User: What is the target, and where is its binding site?

Reply: It is the CRISPR-associated protein Csx16 from Piscirickettsiaceae, possibly just one domain of it. The site spans a helix, strands and neighbouring loops, mixing hydrophobic and charged side chains.

User: Here is the target: MSTLLVTRHVGTIDWLERQGFRVEKVLQHLDIDSVLTGDKVVGNLPIQLAAEVCEKGGRYFHLEVAVPFEYRGKELSAELLDEFNAQISEFKITRVVDGA

And the starting minibinder: SQEEMRLVSETFFRAQDVFLKYWDAGDEEGAIAAYEALLDRYAAKYGLSPASVRQLRRLLALEVRVRRQ

Predicted structure:
Amino acid sequence: MSTLLVTRHVGTIDWLERQGFRVEKVLQHLDIDSVLTGDKVVGNLPIQLAAEVCEKGGRYFHLEVAVPFEYRGKELSAELLDEFNAQISEFKITRVVDGA
Amino acid sequence: SQEEMRLVSETFFRAQDVFLKYWDAGDEEGAIAAYEALLDRYAAKYGLSPASVRQLRRLLALEVRVRRQ
């Protein structure tokens, strides 16, 4: 099992390792076929892709950060992510095929 | 700077693409050389700071460490 970070920004890598995660793969785009049972996937995936991670027995971790208006769309260093109180939360996401 | 951080991210992912093509073909020395060549070209082209170059070299070390495990 591996910890896969899906990001477009290298500052997220530094920040995640400072949080105690041992990042084993850094990807700009997730290849869902490469996700194995027990893998940890960290990122800001579209909800349907995050659900596929969970369906394969992977664990999905979402990067939560309240980005101030003046930083929207900008690169965030590990220092800025700390300043903005970035957090990682695990989500279990399941696609509902038939309505309840 | 914001622009320099963006260029570092761009440089890393482009260098990673070249690195993986060589690495997946079994050419570890070629992968490292290709990454470093692209890093040097982009550092010169964009005027990247020594700190940014050190960051890119640390990321290369991570790529190598992870893939040798």
């Amino acid at each position: 099992m591996s910890t896969l970070l899906v990001t477009r920004h290298v500052g997220t890598i530094d920040w995640l390792e400072r949080q105690g995660f041992r990042v084993e793969k850094v990807l700009q785009h997730l290849d869902i076929d490469s996700v194995l049972t027990g893998d940890k996937v960290v990122g800001n995936l579209p909800i349907q892709l995050a659900a596929e991670v969970c369906e394969k027995g992977g664990r999905y971790f979402h990067l939560e950060v309240a980005v101030p208006f003046e930083y929207r769309g900008k690169e965030l260093s590990a220092e800025l992510l700390d300043e903005f109180n970035a957090q990682i939360s695990e989500f279990k996401i399941t696609r509902v095929v038939d309505g309840a | 700077s914001q622009e320099e951080m963006r260029l570092v991210s761009e440089t890393f992912f482009r260098a990673q693409d070249v690195f993986l093509k060589y690495w997946d073909a079994g050419d570890e020395e070629g992968a490292i050389a290709a990454y470093e060549a692209l890093l040097d070209r982009y550092a010169a082209k964009y005027g990247l700071s020594p700190a940014s170059v050190r960051q890119l070299r640390r990321l290369l070390a991570l790529e190598v460490r992870v893939r040798r495990q």

How do they meet?

Reply: All structures and binding effects here are computed, not measured in a laboratory. The binder's first helix lies against target Val10, Val26, Glu75 and their neighbours, while its third reaches Ile13, Asp14 and Glu24. Each mutation is made in the binder, on the running best.

User: Is phenylalanine 12 to leucine an upgrade over the starting design?

Reply: No, it's a predicted downgrade. Phe12 rests against target Val10 and Val26, and with leucine the binder has no reliable placement. Leucine is also hydrophobic, so the ring's size or flat shape may matter.

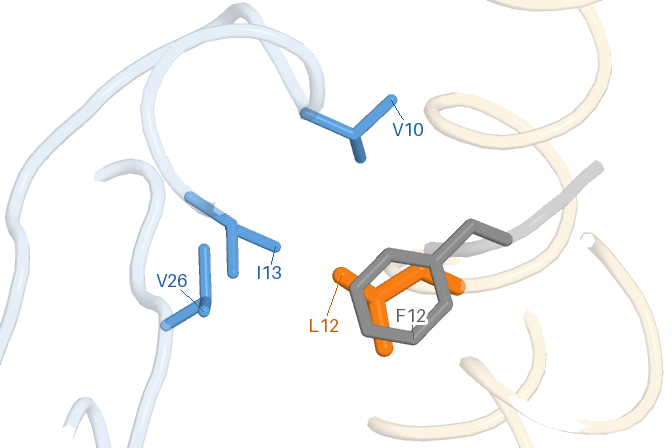
Phenylalanine 12 to leucine near target Val10, Ile13 and Val26, with the old side chain gray, the new one orange and target residues blue. Only one of the repeated predictions is pictured each time, with dashes for its possible hydrogen bonds; the text follows the consensus of the predictions, so the two can differ.

User: Would arginine 65 to aspartate change how the binder holds the target?

Reply: No, predicted binding is essentially the same. Arg65 sits near the similarly positive target Arg22, whereas aspartate finds no lasting partner. Binder Arg58 gains a salt bridge to target Asp14, but neither change brings a net benefit.

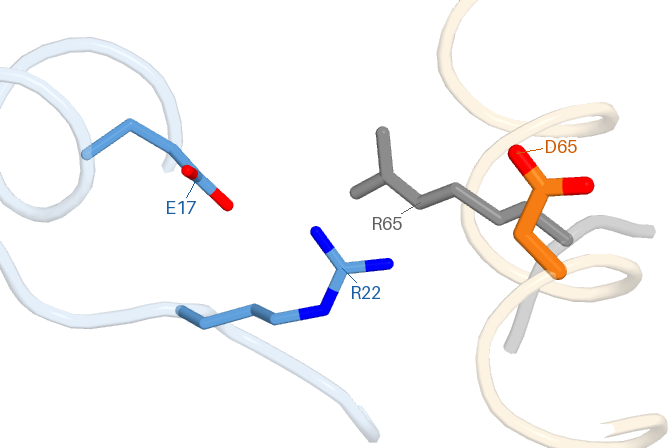
Arginine 65 to aspartate, with target Glu17 and Arg22.

User: How would you tag serine 9 to asparagine: better, worse or tie?

Reply: Worse, by prediction. Ser9 nestles against target Val10 and hydrogen-bonds to its backbone and to Glu75. The asparagine design has no dependable docking arrangement, perhaps because a longer amide cannot fit where the small hydroxyl does.

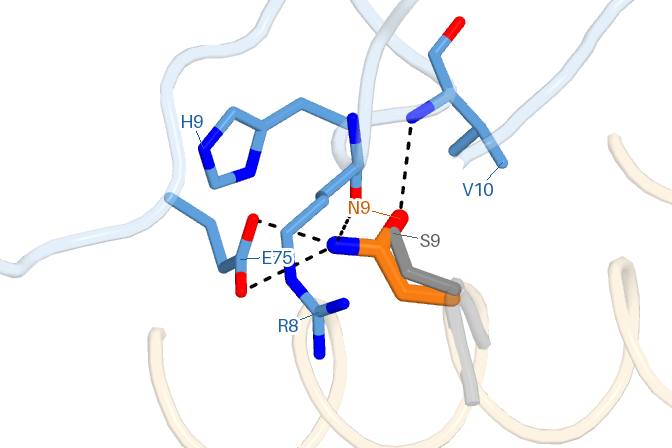
Serine 9 to asparagine, with target Arg8, His9, Val10 and Glu75.

User: Should I expect phenylalanine 12 to tryptophan to boost binding?

Reply: No, expect a decline. The modelled complex becomes uncertain, so no new contacts can be trusted. Aromatic character alone seems insufficient: the double ring may be too bulky beside target Val10 and Val26.

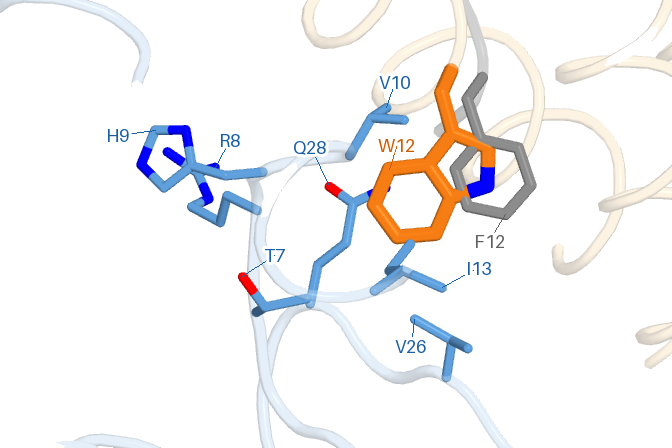
Phenylalanine 12 to tryptophan, with target residues including Val10, Ile13 and Val26.

User: Does arginine 67 to glutamate weaken binding?

Reply: No, predicted binding looks unaffected. Arg67 only grazes target Glu24, while glutamate forms a salt bridge with target Lys25, and binder Arg58 pairs with target Asp14. Such charge pairs may add little when competing with water.

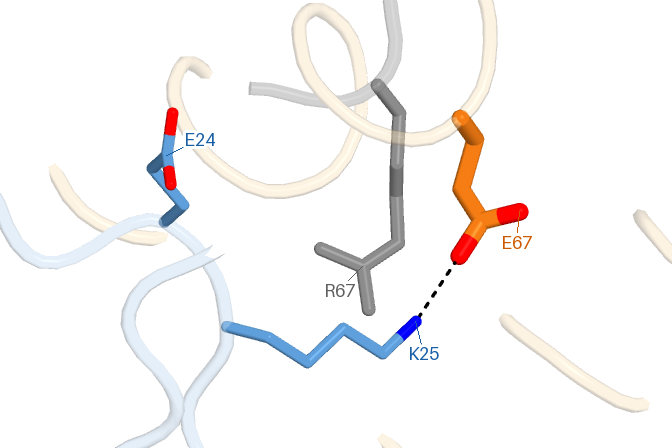
Arginine 67 to glutamate, with target Glu24 and Lys25.

User: Does the phenylalanine 13 to asparagine design bind more tightly than the running best?

Reply: No, it is predicted to bind less tightly. Phe13 lies across target Thr7, Arg8, Val26 and Gln28, and with asparagine no convincing complex emerges. A small polar group probably cannot cover that broad patch.

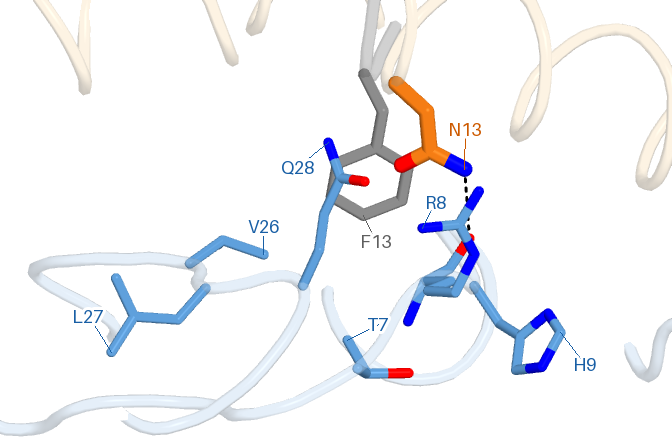
Phenylalanine 13 to asparagine, with target residues including Thr7, Arg8, Val26 and Gln28.

User: Is arginine 67 to glutamine an upgrade?

Reply: No, it's a sideways move in the predictions. A faint touch on target Glu24 becomes a faint touch on Lys25. Positive, negative and neutral side chains fare alike, suggesting this position contributes little.

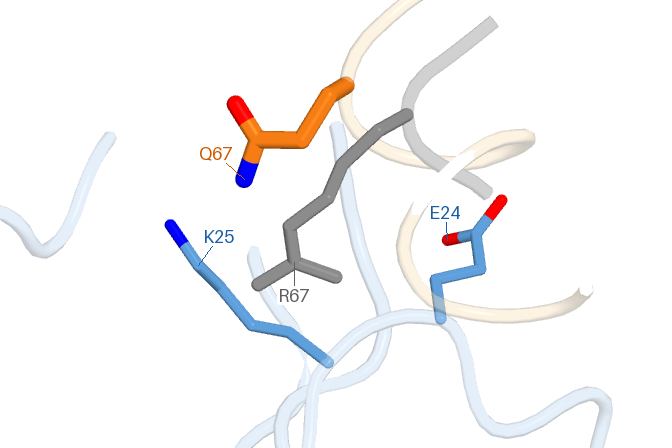
Arginine 67 to glutamine, with target Glu24 and Lys25.

User: Would phenylalanine 12 to arginine leave the binder binding any differently?

Reply: Yes, it is expected to bind more weakly, and its position on the target becomes unclear. A flexible, charged side chain plausibly suits target Val10 and Val26 poorly. As with leucine and tryptophan, phenylalanine's particular fit seems hard to replace.

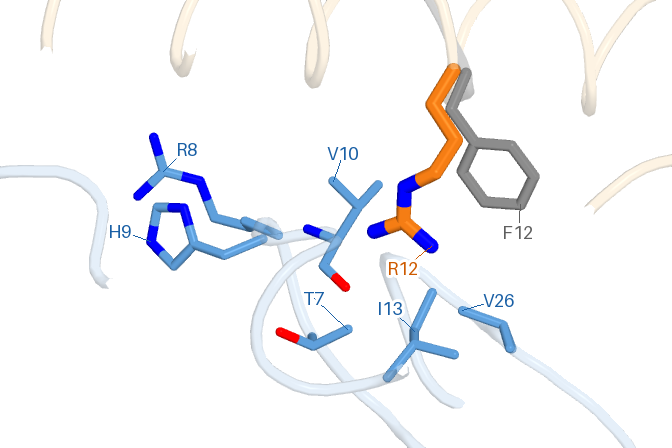
Phenylalanine 12 to arginine, laid onto the earlier design's pose, with target residues including Val10, Ile13 and Val26.

User: Better, worse or tie for arginine 65 to tyrosine?

Reply: A predicted tie. Tyrosine removes the positive charge near target Arg22 but makes no consistent contact, and binder Leu59 loses touch with target Val10. Together with the aspartate result, this suggests the repulsion costs little.

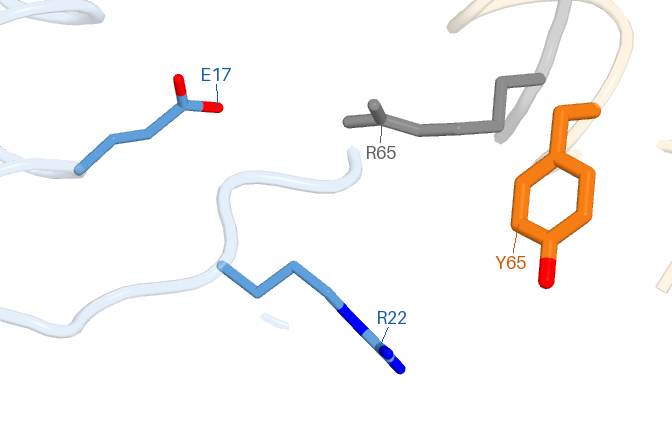
Arginine 65 to tyrosine, with target Glu17 and Arg22.

User: Should I expect a boost from serine 52 to glycine?

Reply: Yes, a boost is predicted, and this design becomes the running best. Neither residue, in the binder's third helix, keeps contact with the target, so contacts don't explain the gain. Glycine might let the backbone adjust.

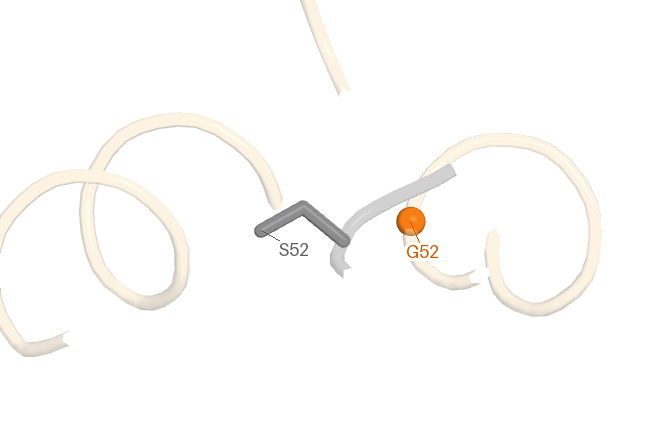
Serine 52 to glycine, with no target residue close enough to draw.

User: Does leucine 62 to glutamine weaken binding?

Reply: No, computed binding holds steady, and the mutation is not kept. Leucine leans on target Glu24, whereas glutamine hydrogen-bonds to the backbone of target Val23. Binder Phe13 also reaches target Leu27, and binder Arg65 no longer sits near target Arg22. These exchanges apparently balance out.

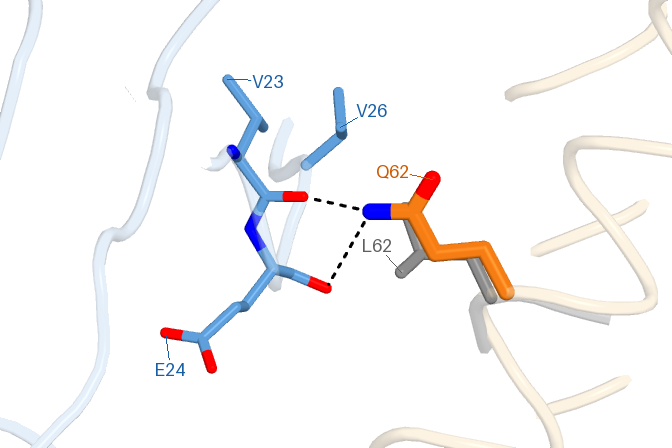
Leucine 62 to glutamine, with target Val23, Glu24 and Val26.

User: Does glutamate 63 to methionine give tighter binding than the running best?

Reply: Yes, far tighter in the predictions, making this the new running best. Glu63 skims target Val26, and methionine has no persistent target contact. Elsewhere, binder Arg6 now meets target Glu75, binder Phe12 meets target Ile13, and binder Leu20 meets target Lys25. Removing a charge beside hydrophobic Val26 may let the binder seat better.

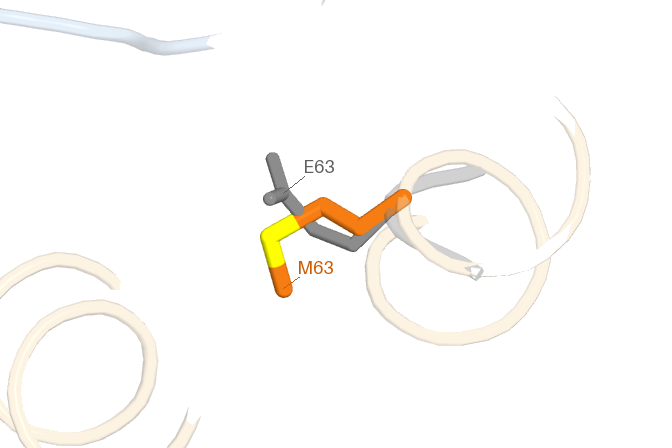
Glutamate 63 to methionine, with the old binder laid onto the new pose and no target residue close enough to draw.

User: Is leucine 62 to alanine an upgrade?

Reply: No, it's a predicted sideways move, so leucine stays. Leu62 now rests against target Glu17, which alanine only brushes. As with glutamine, the result suggests leucine's packing here is dispensable.

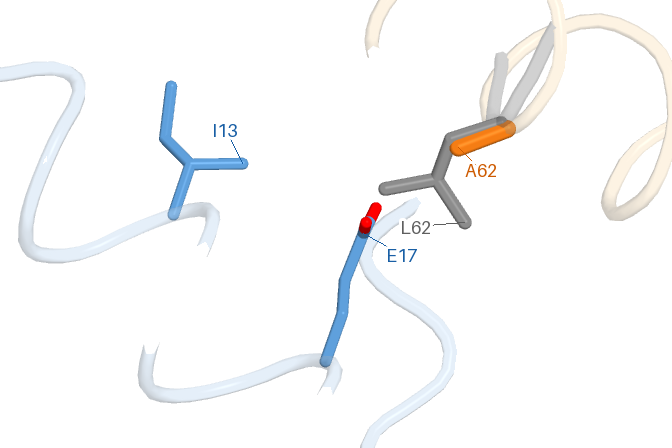
Leucine 62 to alanine, with target Ile13 and Glu17.

User: Would arginine 14 to proline make any difference to binding?

Reply: Yes, it is predicted to bind more strongly, and it becomes the running best. Neither residue holds on to the target, but binder Val8 gains contact with target Val10. Proline usually disrupts helices, so it might reshape the first helix favorably here, though that is only an inference.

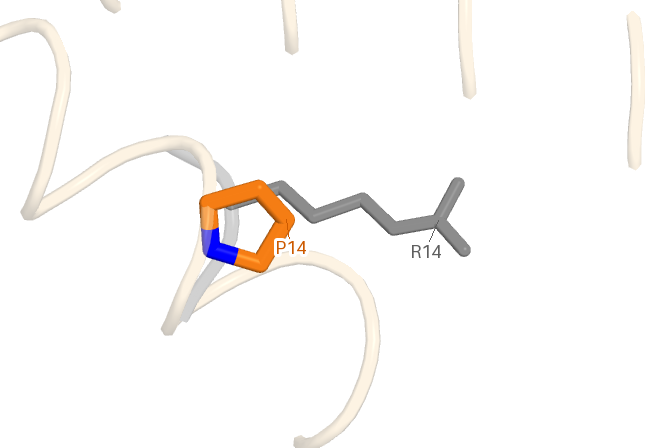
Arginine 14 to proline, with no target residue close enough to draw.

User: Which tag fits phenylalanine 13 to serine: better, worse or tie?

Reply: Worse, by a large predicted margin. The ring covers target Arg8, Val26 and Gln28, while serine scarcely reaches Gln28. Like asparagine, it is probably too small and polar for this surface.

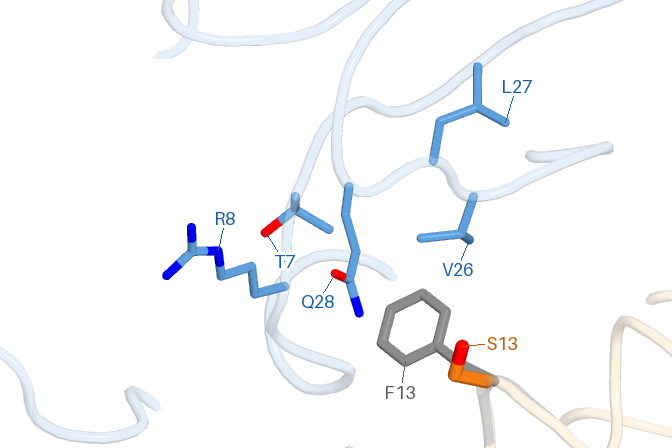
Phenylalanine 13 to serine, with target residues including Arg8, Val26 and Gln28.

User: Should I expect phenylalanine 13 to leucine to boost binding?

Reply: No, expect a decline, though a smaller one than with serine. Leucine keeps the contact with target Gln28 but loses Arg8 and Val26, and binder Met5 slips off target Ser77. Hydrophobic bulk seems to replace the ring only partly.

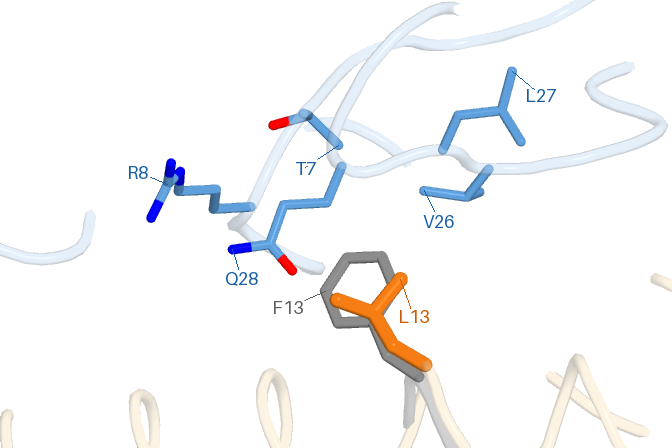
Phenylalanine 13 to leucine, with target residues including Arg8, Val26 and Gln28.

User: Does valine 66 to glycine weaken binding?

Reply: Yes, greatly, according to the predictions. Val66 sits against target Arg22 and Glu24, which glycine hardly reaches, and binder Val8 loses target Val10. Valine probably uses the nonpolar stretches of those charged side chains, and glycine may also loosen the helix.

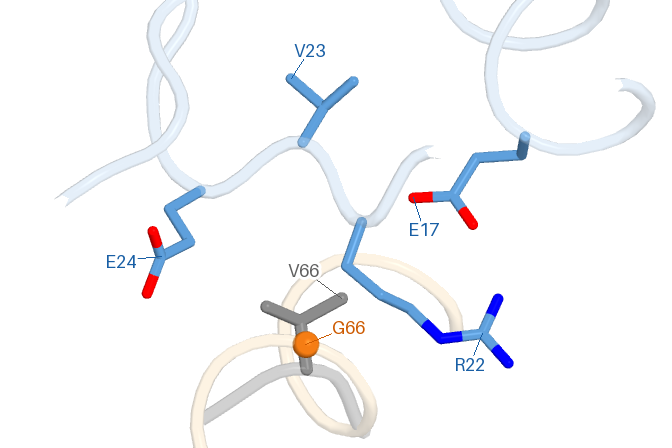
Valine 66 to glycine, with target Glu17, Arg22, Val23 and Glu24.

User: Which design is best overall?

Reply: The one combining serine 52 to glycine, glutamate 63 to methionine and arginine 14 to proline. Its modelled interface is confident, and it is predicted to bind far better than the start.

Its sequence is: SQEEMRLVSETFFPAQDVFLKYWDAGDEEGAIAAYEALLDRYAAKYGLSPAGVRQLRRLLALMVRVRRQ

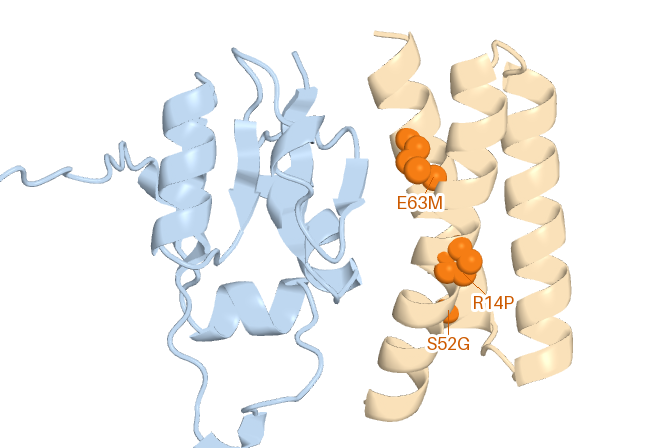
The final complex, with the target pale blue, the binder pale orange and side chains that differ from the start as orange spheres.

User: What does this target want from a binder?

Reply: The predictions favor phenylalanine at binder position 12, against target Val10, Ile13 and Val26, and at 13, across target Arg8, Val26 and Gln28. They favor a small hydrogen-bonding serine at 9, facing target Val10 and Glu75, and a compact hydrophobic valine at 66, against target Arg22 and Glu24. Binder Gln16 and Gln55 hydrogen-bond to the target's Val26 backbone and Asp14 respectively, but their importance is untested.

The predictions also prefer Met63, Gly52 and Pro14 in the binder, all apparently acting indirectly. Positions 62, 65 and 67 tolerate the mutations tried, and even an added salt bridge or hydrogen bond there brings no predicted gain. Avoid replacing either phenylalanine, enlarging Ser9 or stripping the side chain from Val66.